Substitutions in a nanobody against TusB

The starting design is a 125-residue nanobody modelled against TusB, a subunit of a bacterial sulfurtransferase complex.

Target sequence: MKVLHIIKKTNDTYAWEAALRQREKKDGQVLVLLLHDAVLASGPVDADGVFACRDDVAARGVKTKAQLVGYEEIVKMLLEADSVVCW

Starting nanobody: QVQLQESGGGLVQAGGSLRLSCAASGRTSNLLLMGWFRQAPGKEREFVATILIQLGMIYYTDSVKGRFTISRDNAKNTVYLQMNSLKPDDTAVYYCAARLARRSYYEPEPKGGYWGQGTQVTVSS

The predicted pose of the binder on its target:
Amino acid sequence: MKVLHIIKKTNDTYAWEAALRQREKKDGQVLVLLLHDAVLASGPVDADGVFACRDDVAARGVKTKAQLVGYEEIVKMLLEADSVVCW
Amino acid sequence: QVQLQESGGGLVQAGGSLRLSCAASGRTSNLLLMGWFRQAPGKEREFVATILIQLGMIYYTDSVKGRFTISRDNAKNTVYLQMNSLKPDDTAVYYCAARLARRSYYEPEPKGGYWGQGTQVTVSS
């Protein structure tokens, strides 16, 4: 089971805690996609399975250690996931 | 719990135009993405155009840029694909796709999102 968590707000600790707890259960693959202001995140952005929208990062002029993904890859992630949780 | 209904396909000569519609009905309050994919005989389904609703972003595959336009009527949960300057290589079954967002990962969801049954577009020379 592949679950995609979308985080849109900076410092959304509840969303991060929910995603990390689900990953700890090893009940499948858990991915995190950072959009909008969440690309400014201070969470564990360099962990495996954490991605940031390339356009949102560029628009905000920030550096991130998260793996960058473009719009086409984002669409693929949204369609390939078994579940999408949007925070 | 979402149904997608495509319309507007048909037979058209090269250089012509068609407008596809996809109406979403059912539980549509959490639409995240709506868009169009196509599959030609013997090929894999490929991305054509999408709207990522929460971001307001529109994206096209390179082969249709400048010829196709995707648009959305928010009040009707309907997306359109205006296809101009059609080429024989555009011949395919065009599928509407949508993805909802959930607040909880425990809620059951259809795998791969919601898909319409497809509408045939045939472009003759």

The structures and the binding outcomes drawn from them are all computed, not measured. Numbering runs sequentially along each chain, without an antibody scheme.

The nanobody sits across a target helix. Its CDR1 residues Leu32 and Leu33 rest on target Leu78, and framework Phe37 meets target Leu79. In CDR2, Thr50, Leu52, Met57 and Tyr59 gather around target Tyr71. In CDR3, Arg99 hydrogen-bonds to the target backbone at Leu78, Ala81 and Asp82, while the backbone of Arg102 pairs with a target strand at Val84 and Cys86. Each mutant is made from, and compared with, the best design so far, called the incumbent.

1. True or false: p.Arg103Ser/p.Gly113Val strengthens predicted binding? Result: False; it is essentially unchanged, and the incumbent stays. Binder Arg103 only grazes target Val85, Cys86 and Trp87, so serine has little to lose. Binder Val113 settles against target Leu79 and binder Leu32 gains target Cys86, while binder Tyr105 leaves target Gln22. These small shifts may offset one another.

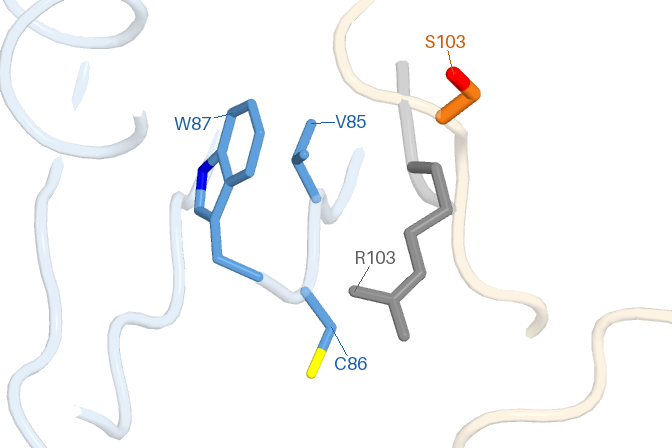
Close-up of p.Arg103Ser, with the old side chain gray, the new one orange, and target Val85, Cys86 and Trp87 blue. Here and below, any dashes link polar atoms that lie close in one sampled model; the description keeps to bonds found in a majority of the models.

2. What consequence does p.Leu32Arg have for predicted binding? Result: It becomes weaker, and the mutant is set aside. Binder Leu32 lies against target Leu78, whereas the arginine mutant cannot be placed reliably on the target. A long, charged side chain probably suits this nonpolar patch poorly.

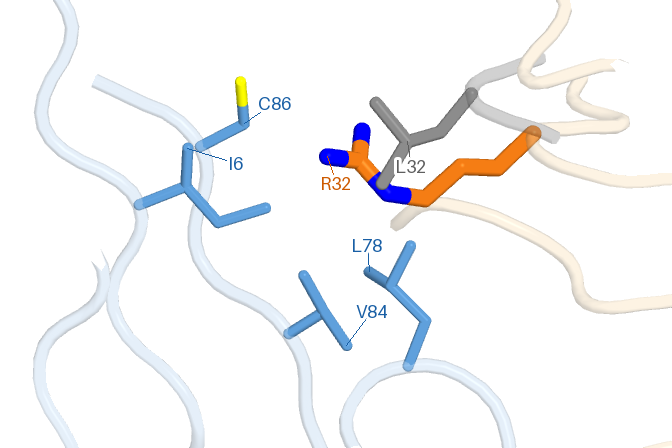
Close-up of p.Leu32Arg with target Ile6, Leu78, Val84 and Cys86.

3. How is p.Arg102Ile/p.Gly112Ile expected to change binding? Result: It erodes binding, so the incumbent stays. Beforehand, binder Arg102 pairs with the target strand and binder Gly112 brushes target Ala81. The mutant has no dependable modelled position. Branched isoleucine might distort the loop at either site, but neither substitution can be singled out.

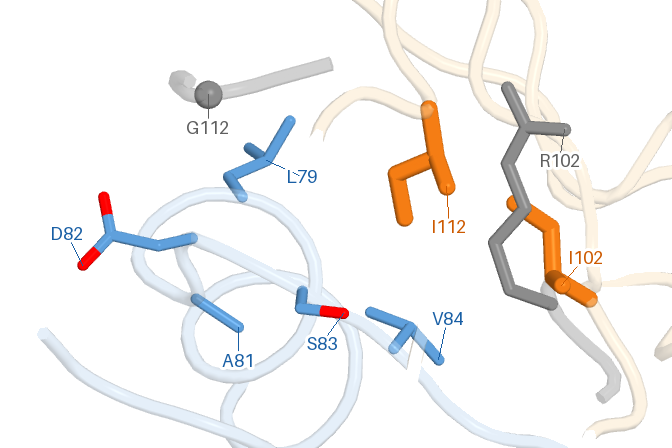
Close-up of p.Arg102Ile/p.Gly112Ile with target Leu79 and Ala81 through Val84.

4. True or false: p.Arg99Thr/p.Tyr105Gly strengthens modelled binding? Result: False; it stays about level, and neither substitution is kept. Binder Thr99 still touches target Leu78 and bonds to its backbone, but lacks arginine's bonds to target Ala81 and Asp82. Binder Gly105 gives up the contact with target Gln22, and binder Arg103 nears the like charge of target Lys8. The contacts do not explain why this costs so little.

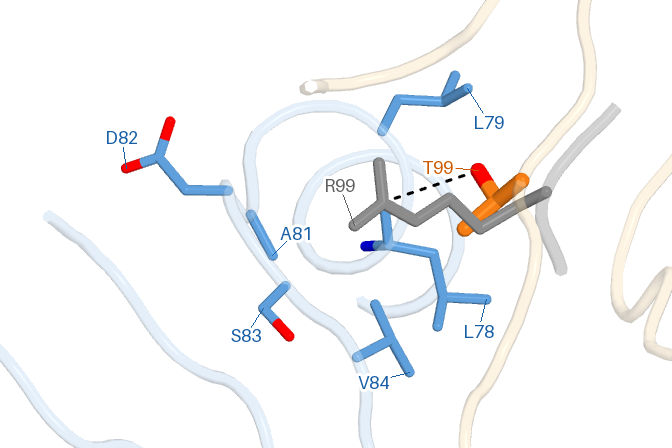
Close-up of p.Arg99Thr with target Leu78, Ala81, Asp82 and Val84.

5. What does p.Thr50Gln do to predicted binding? Result: Binding becomes weaker, and threonine stays. Binder Thr50 hydrogen-bonds to target Tyr71 in the incumbent. The longer glutamine may not fit the same space, although the mutant's placement is too uncertain to show this.

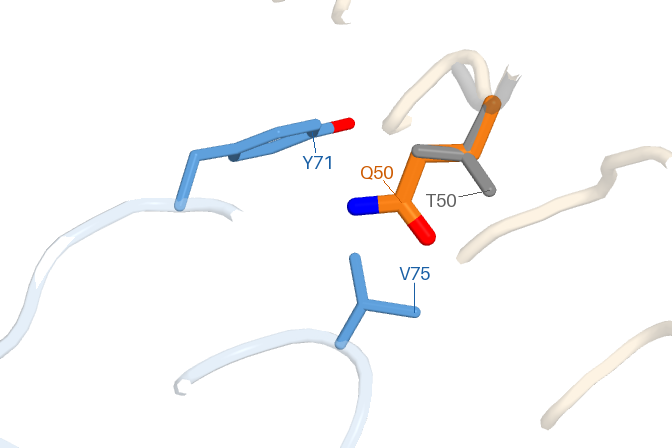
Close-up of p.Thr50Gln, laid onto the earlier design's pose, with target Tyr71 and Val75.

6. Briefly, how does p.Met57Phe change computed binding? Result: It leaves binding about as is, and the incumbent stays. Binder residue 57 moves from target Tyr71 to target His36, and binder Leu55 picks up target Ile6. Exchanging one ring partner for another appears to be an even trade.

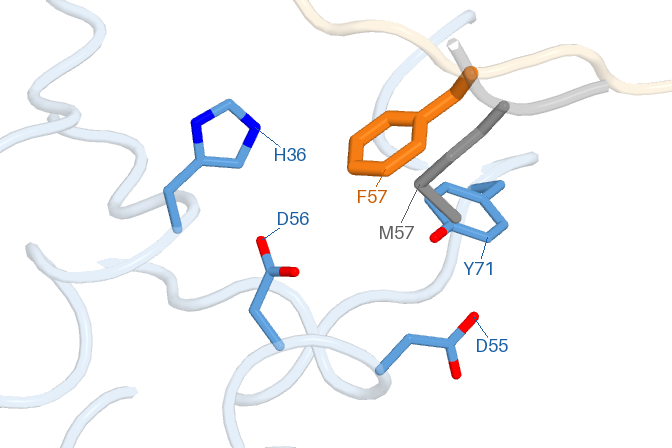
Close-up of p.Met57Phe with target His36, Asp55, Asp56 and Tyr71.

7. True or false: p.Met57Asp/p.Tyr106Asp strengthens predicted binding? Result: True, it improves, and this mutant becomes the incumbent. Where methionine leans on target Tyr71, binder Asp57 hydrogen-bonds to target His36, a natural partner for a carboxylate. Framework Phe37 and Phe47 gain target Val75 and Glu72 respectively, and binder Leu55 shifts from target Leu35 to Lys8. Binder residue 106 has no lasting contact before or after, but could act indirectly, so the credit belongs to the pair.

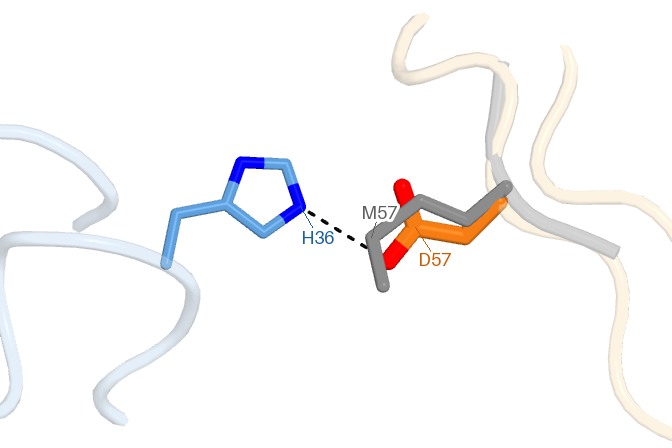
Close-up of p.Met57Asp with target His36, the old binder laid onto the new pose.

8. What consequence does p.Arg99Gln have for modelled binding? Result: It becomes stronger, and the substitution is carried forward. Binder Gln99 keeps the bonds to the target backbone at Leu78 and Ala81, drops the one at Asp82, and rests on target Val84 instead of Leu79. Binder Ala97 now meets that leucine. A shorter, neutral amide may satisfy the backbone at the helix end without bringing a charge against nonpolar neighbours.

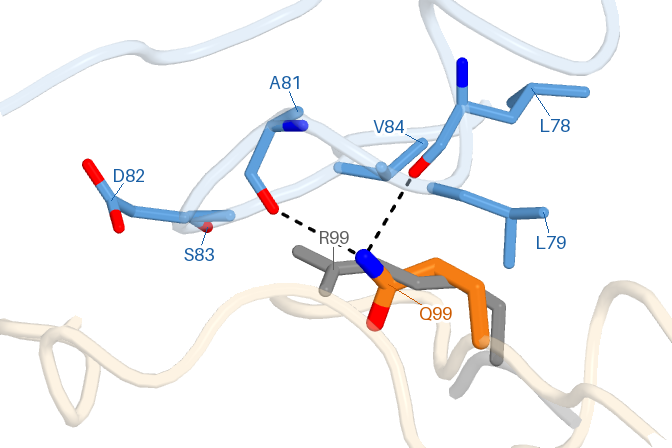
Close-up of p.Arg99Gln with target Leu78, Leu79, Ala81, Asp82 and Val84.

9. In short, how is p.Tyr59Lys expected to change binding? Result: It erodes binding, and tyrosine stays. Binder Lys59 still touches target Tyr71 and adds a salt bridge to target Asp55, while binder Phe47, Thr50 and Leu52 also engage that tyrosine. However, binder Asp57 loses target His36 and binder Phe47 loses target Val75. The salt bridge apparently cannot repay these losses and the missing aromatic ring.

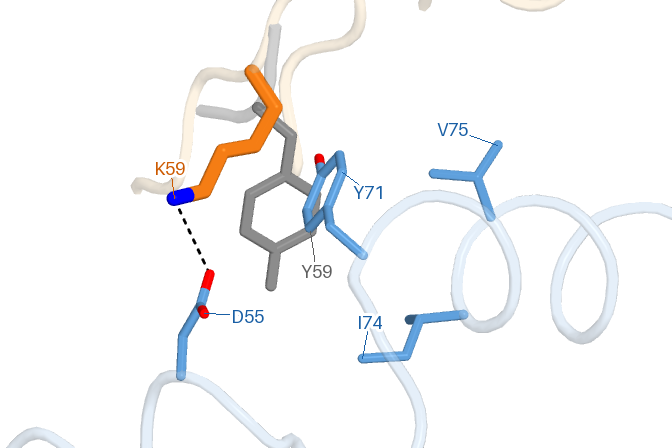
Close-up of p.Tyr59Lys with target Asp55, Tyr71, Ile74 and Val75.

10. True or false: p.Asp57Pro strengthens computed binding? Result: True, it improves, giving a new incumbent. Binder residue 57 exchanges its hydrogen bond to target His36 for contact with target Tyr71. Binder Leu52 joins it there, binder Leu33 gains target Val75, and binder Leu55 moves from target Lys8 to Ile6. The compact, rigid proline may hold CDR2 in a shape that favors nonpolar packing.

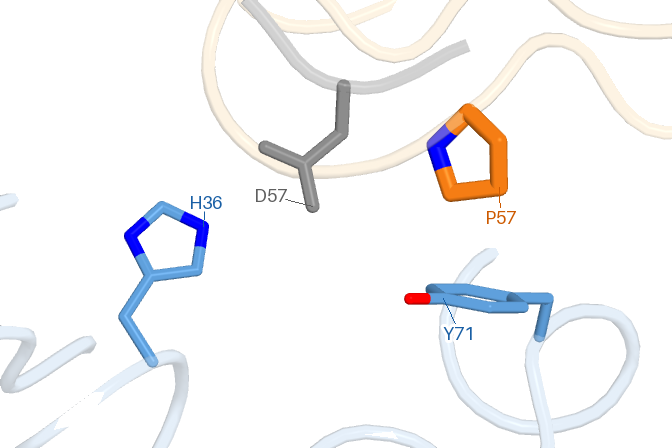
Close-up of p.Asp57Pro with target His36 and Tyr71.

11. What does p.Arg102Gln/p.Glu109Pro do to predicted binding? Result: Binding becomes much weaker, and the pair is dropped. Binder Gln102 keeps the backbone pairing with target Val84 and extends it to Cys86. Binder Pro109 reaches target Met1, Val3 and Ser83, where glutamate has no stable partner. Meanwhile, binder Leu33, Leu52 and Ala97 lose target Val75, Tyr71 and Leu79 respectively, suggesting that the helix matters more than the added contacts.

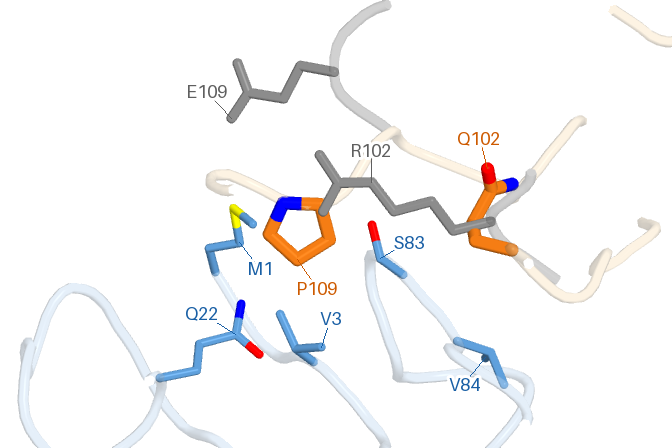
Close-up of p.Arg102Gln/p.Glu109Pro with target Met1, Val3, Gln22, Ser83 and Val84.

12. Briefly, how does p.Glu109Pro alone change modelled binding? Result: It erodes binding sharply, and the incumbent stays. Binder Glu109 has no persistent contact, and proline merely skims target Asp82. Yet binder Gln99 and Gly112 lose their bonds to target Ala81 and Asp82 respectively, and binder Leu55 leaves target Ile6. Proline probably bends CDR3 unfavorably, which could also account for the previous mutant.

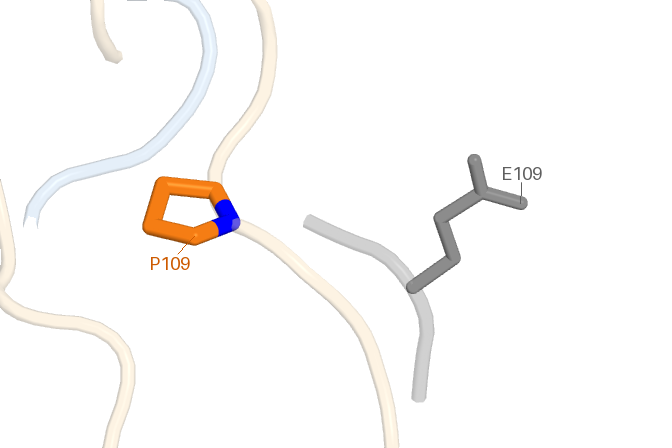
Close-up of p.Glu109Pro, the old binder laid onto the new pose, with no target residue near enough to draw.

13. True or false: p.Leu32His strengthens predicted binding? Result: False; it gets much weaker, and leucine stays. In the incumbent, binder Leu32 nestles against target Val84 and Cys86. With histidine, no trustworthy arrangement emerges. Together with the arginine mutant, this suggests that the patch prefers an aliphatic side chain to a polar one.

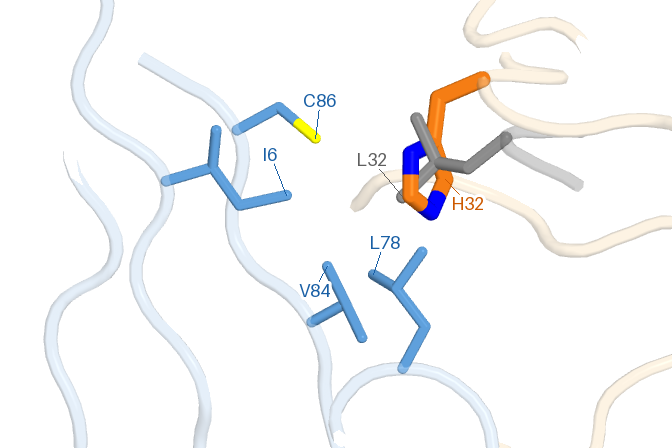
Close-up of p.Leu32His with target Ile6, Leu78, Val84 and Cys86.

14. What consequence does p.Gln99Arg have for computed binding? Result: It becomes much weaker, so glutamine is retained. Both side chains bond to the target backbone at Leu78 and Ala81 and touch target Leu78 and Val84. However, binder Gly112 loses its backbone bond to target Asp82. The larger arginine may disturb the loop, though the contacts only partly explain so large a drop.

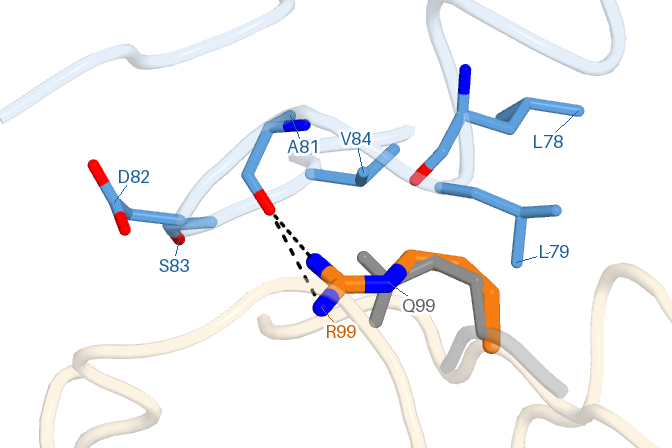
Close-up of p.Gln99Arg with target Leu78, Ala81, Asp82 and Val84.

15. How is p.Arg102Gln/p.Lys111Gly expected to change binding? Result: It leaves binding much as is, and the incumbent stays. Binder Gln102 preserves the backbone bond to target Val84, adds a bond to target Ser83 and touches target Val85. Binder Gly111 forms a backbone bond with target Asp82, which lysine only grazes. These additions bring no net gain, and position 102 may contribute mainly through its backbone.

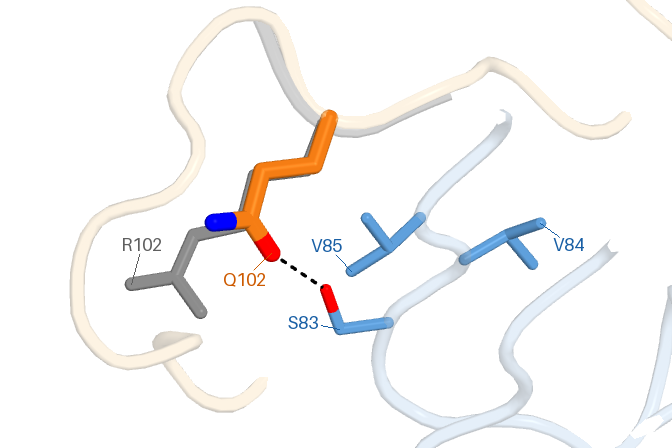
Close-up of p.Arg102Gln with target Ser83, Val84 and Val85.

16. True or false: p.Gly112Lys strengthens predicted binding? Result: False; it gets much weaker, and glycine stays. Binder Lys112 forms a salt bridge with target Asp82 in place of glycine's backbone bond to that residue, and binder Leu32 loses target Cys86. Glycine probably allows a close backbone approach that a charge pair cannot replace.

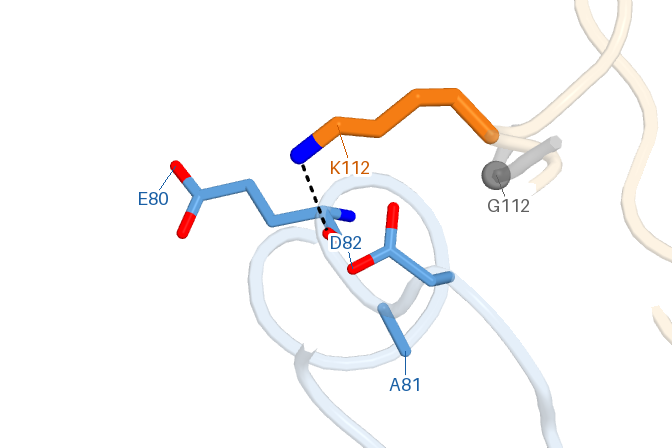
Close-up of p.Gly112Lys with target Glu80, Ala81 and Asp82.

The best design overall is mutant 10, which differs from the start by p.Met57Pro/p.Arg99Gln/p.Tyr106Asp. Its predicted binding is far better than the starting design's, with moderate confidence in the modelled interface.

Final nanobody: QVQLQESGGGLVQAGGSLRLSCAASGRTSNLLLMGWFRQAPGKEREFVATILIQLGPIYYTDSVKGRFTISRDNAKNTVYLQMNSLKPDDTAVYYCAAQLARRSYDEPEPKGGYWGQGTQVTVSS

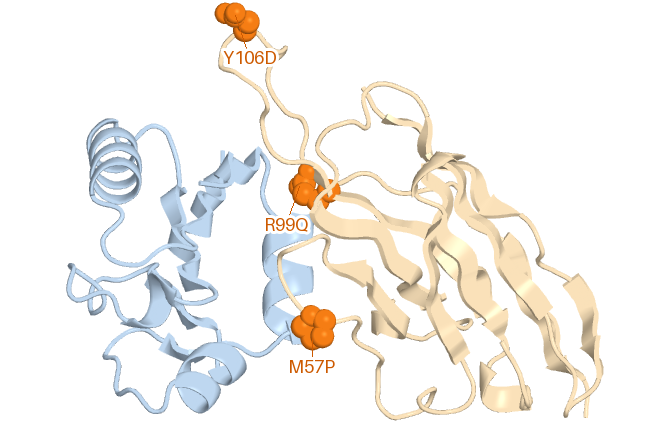
The whole final complex, with the target pale blue, the binder pale orange and the side chains that differ from the start as orange spheres.

The predictions favor a binder that covers target Tyr71, Val75, Leu78 and Leu79 with nonpolar and aromatic side chains, here binder Leu33, Phe37, Phe47, Leu52, Pro57 and Tyr59. They also favor a small threonine at binder position 50 and a leucine at 32, facing target Val84 and Cys86. Around the helix end, they favor hydrogen bonds to the target backbone, made by the neutral amide of binder Gln99 and the backbones of binder Gly112 and Arg102. Binder Asp106 is carried along, but its own contribution is untested.

In the binder, the predictions argue against polar or charged residues at 32, glutamine at 50, lysine at 59, arginine at 99, proline at 109 and bulky side chains at 112. Neither new salt bridge pays off, so the favored course is to preserve the helix packing and backbone bonds before adding charge pairs.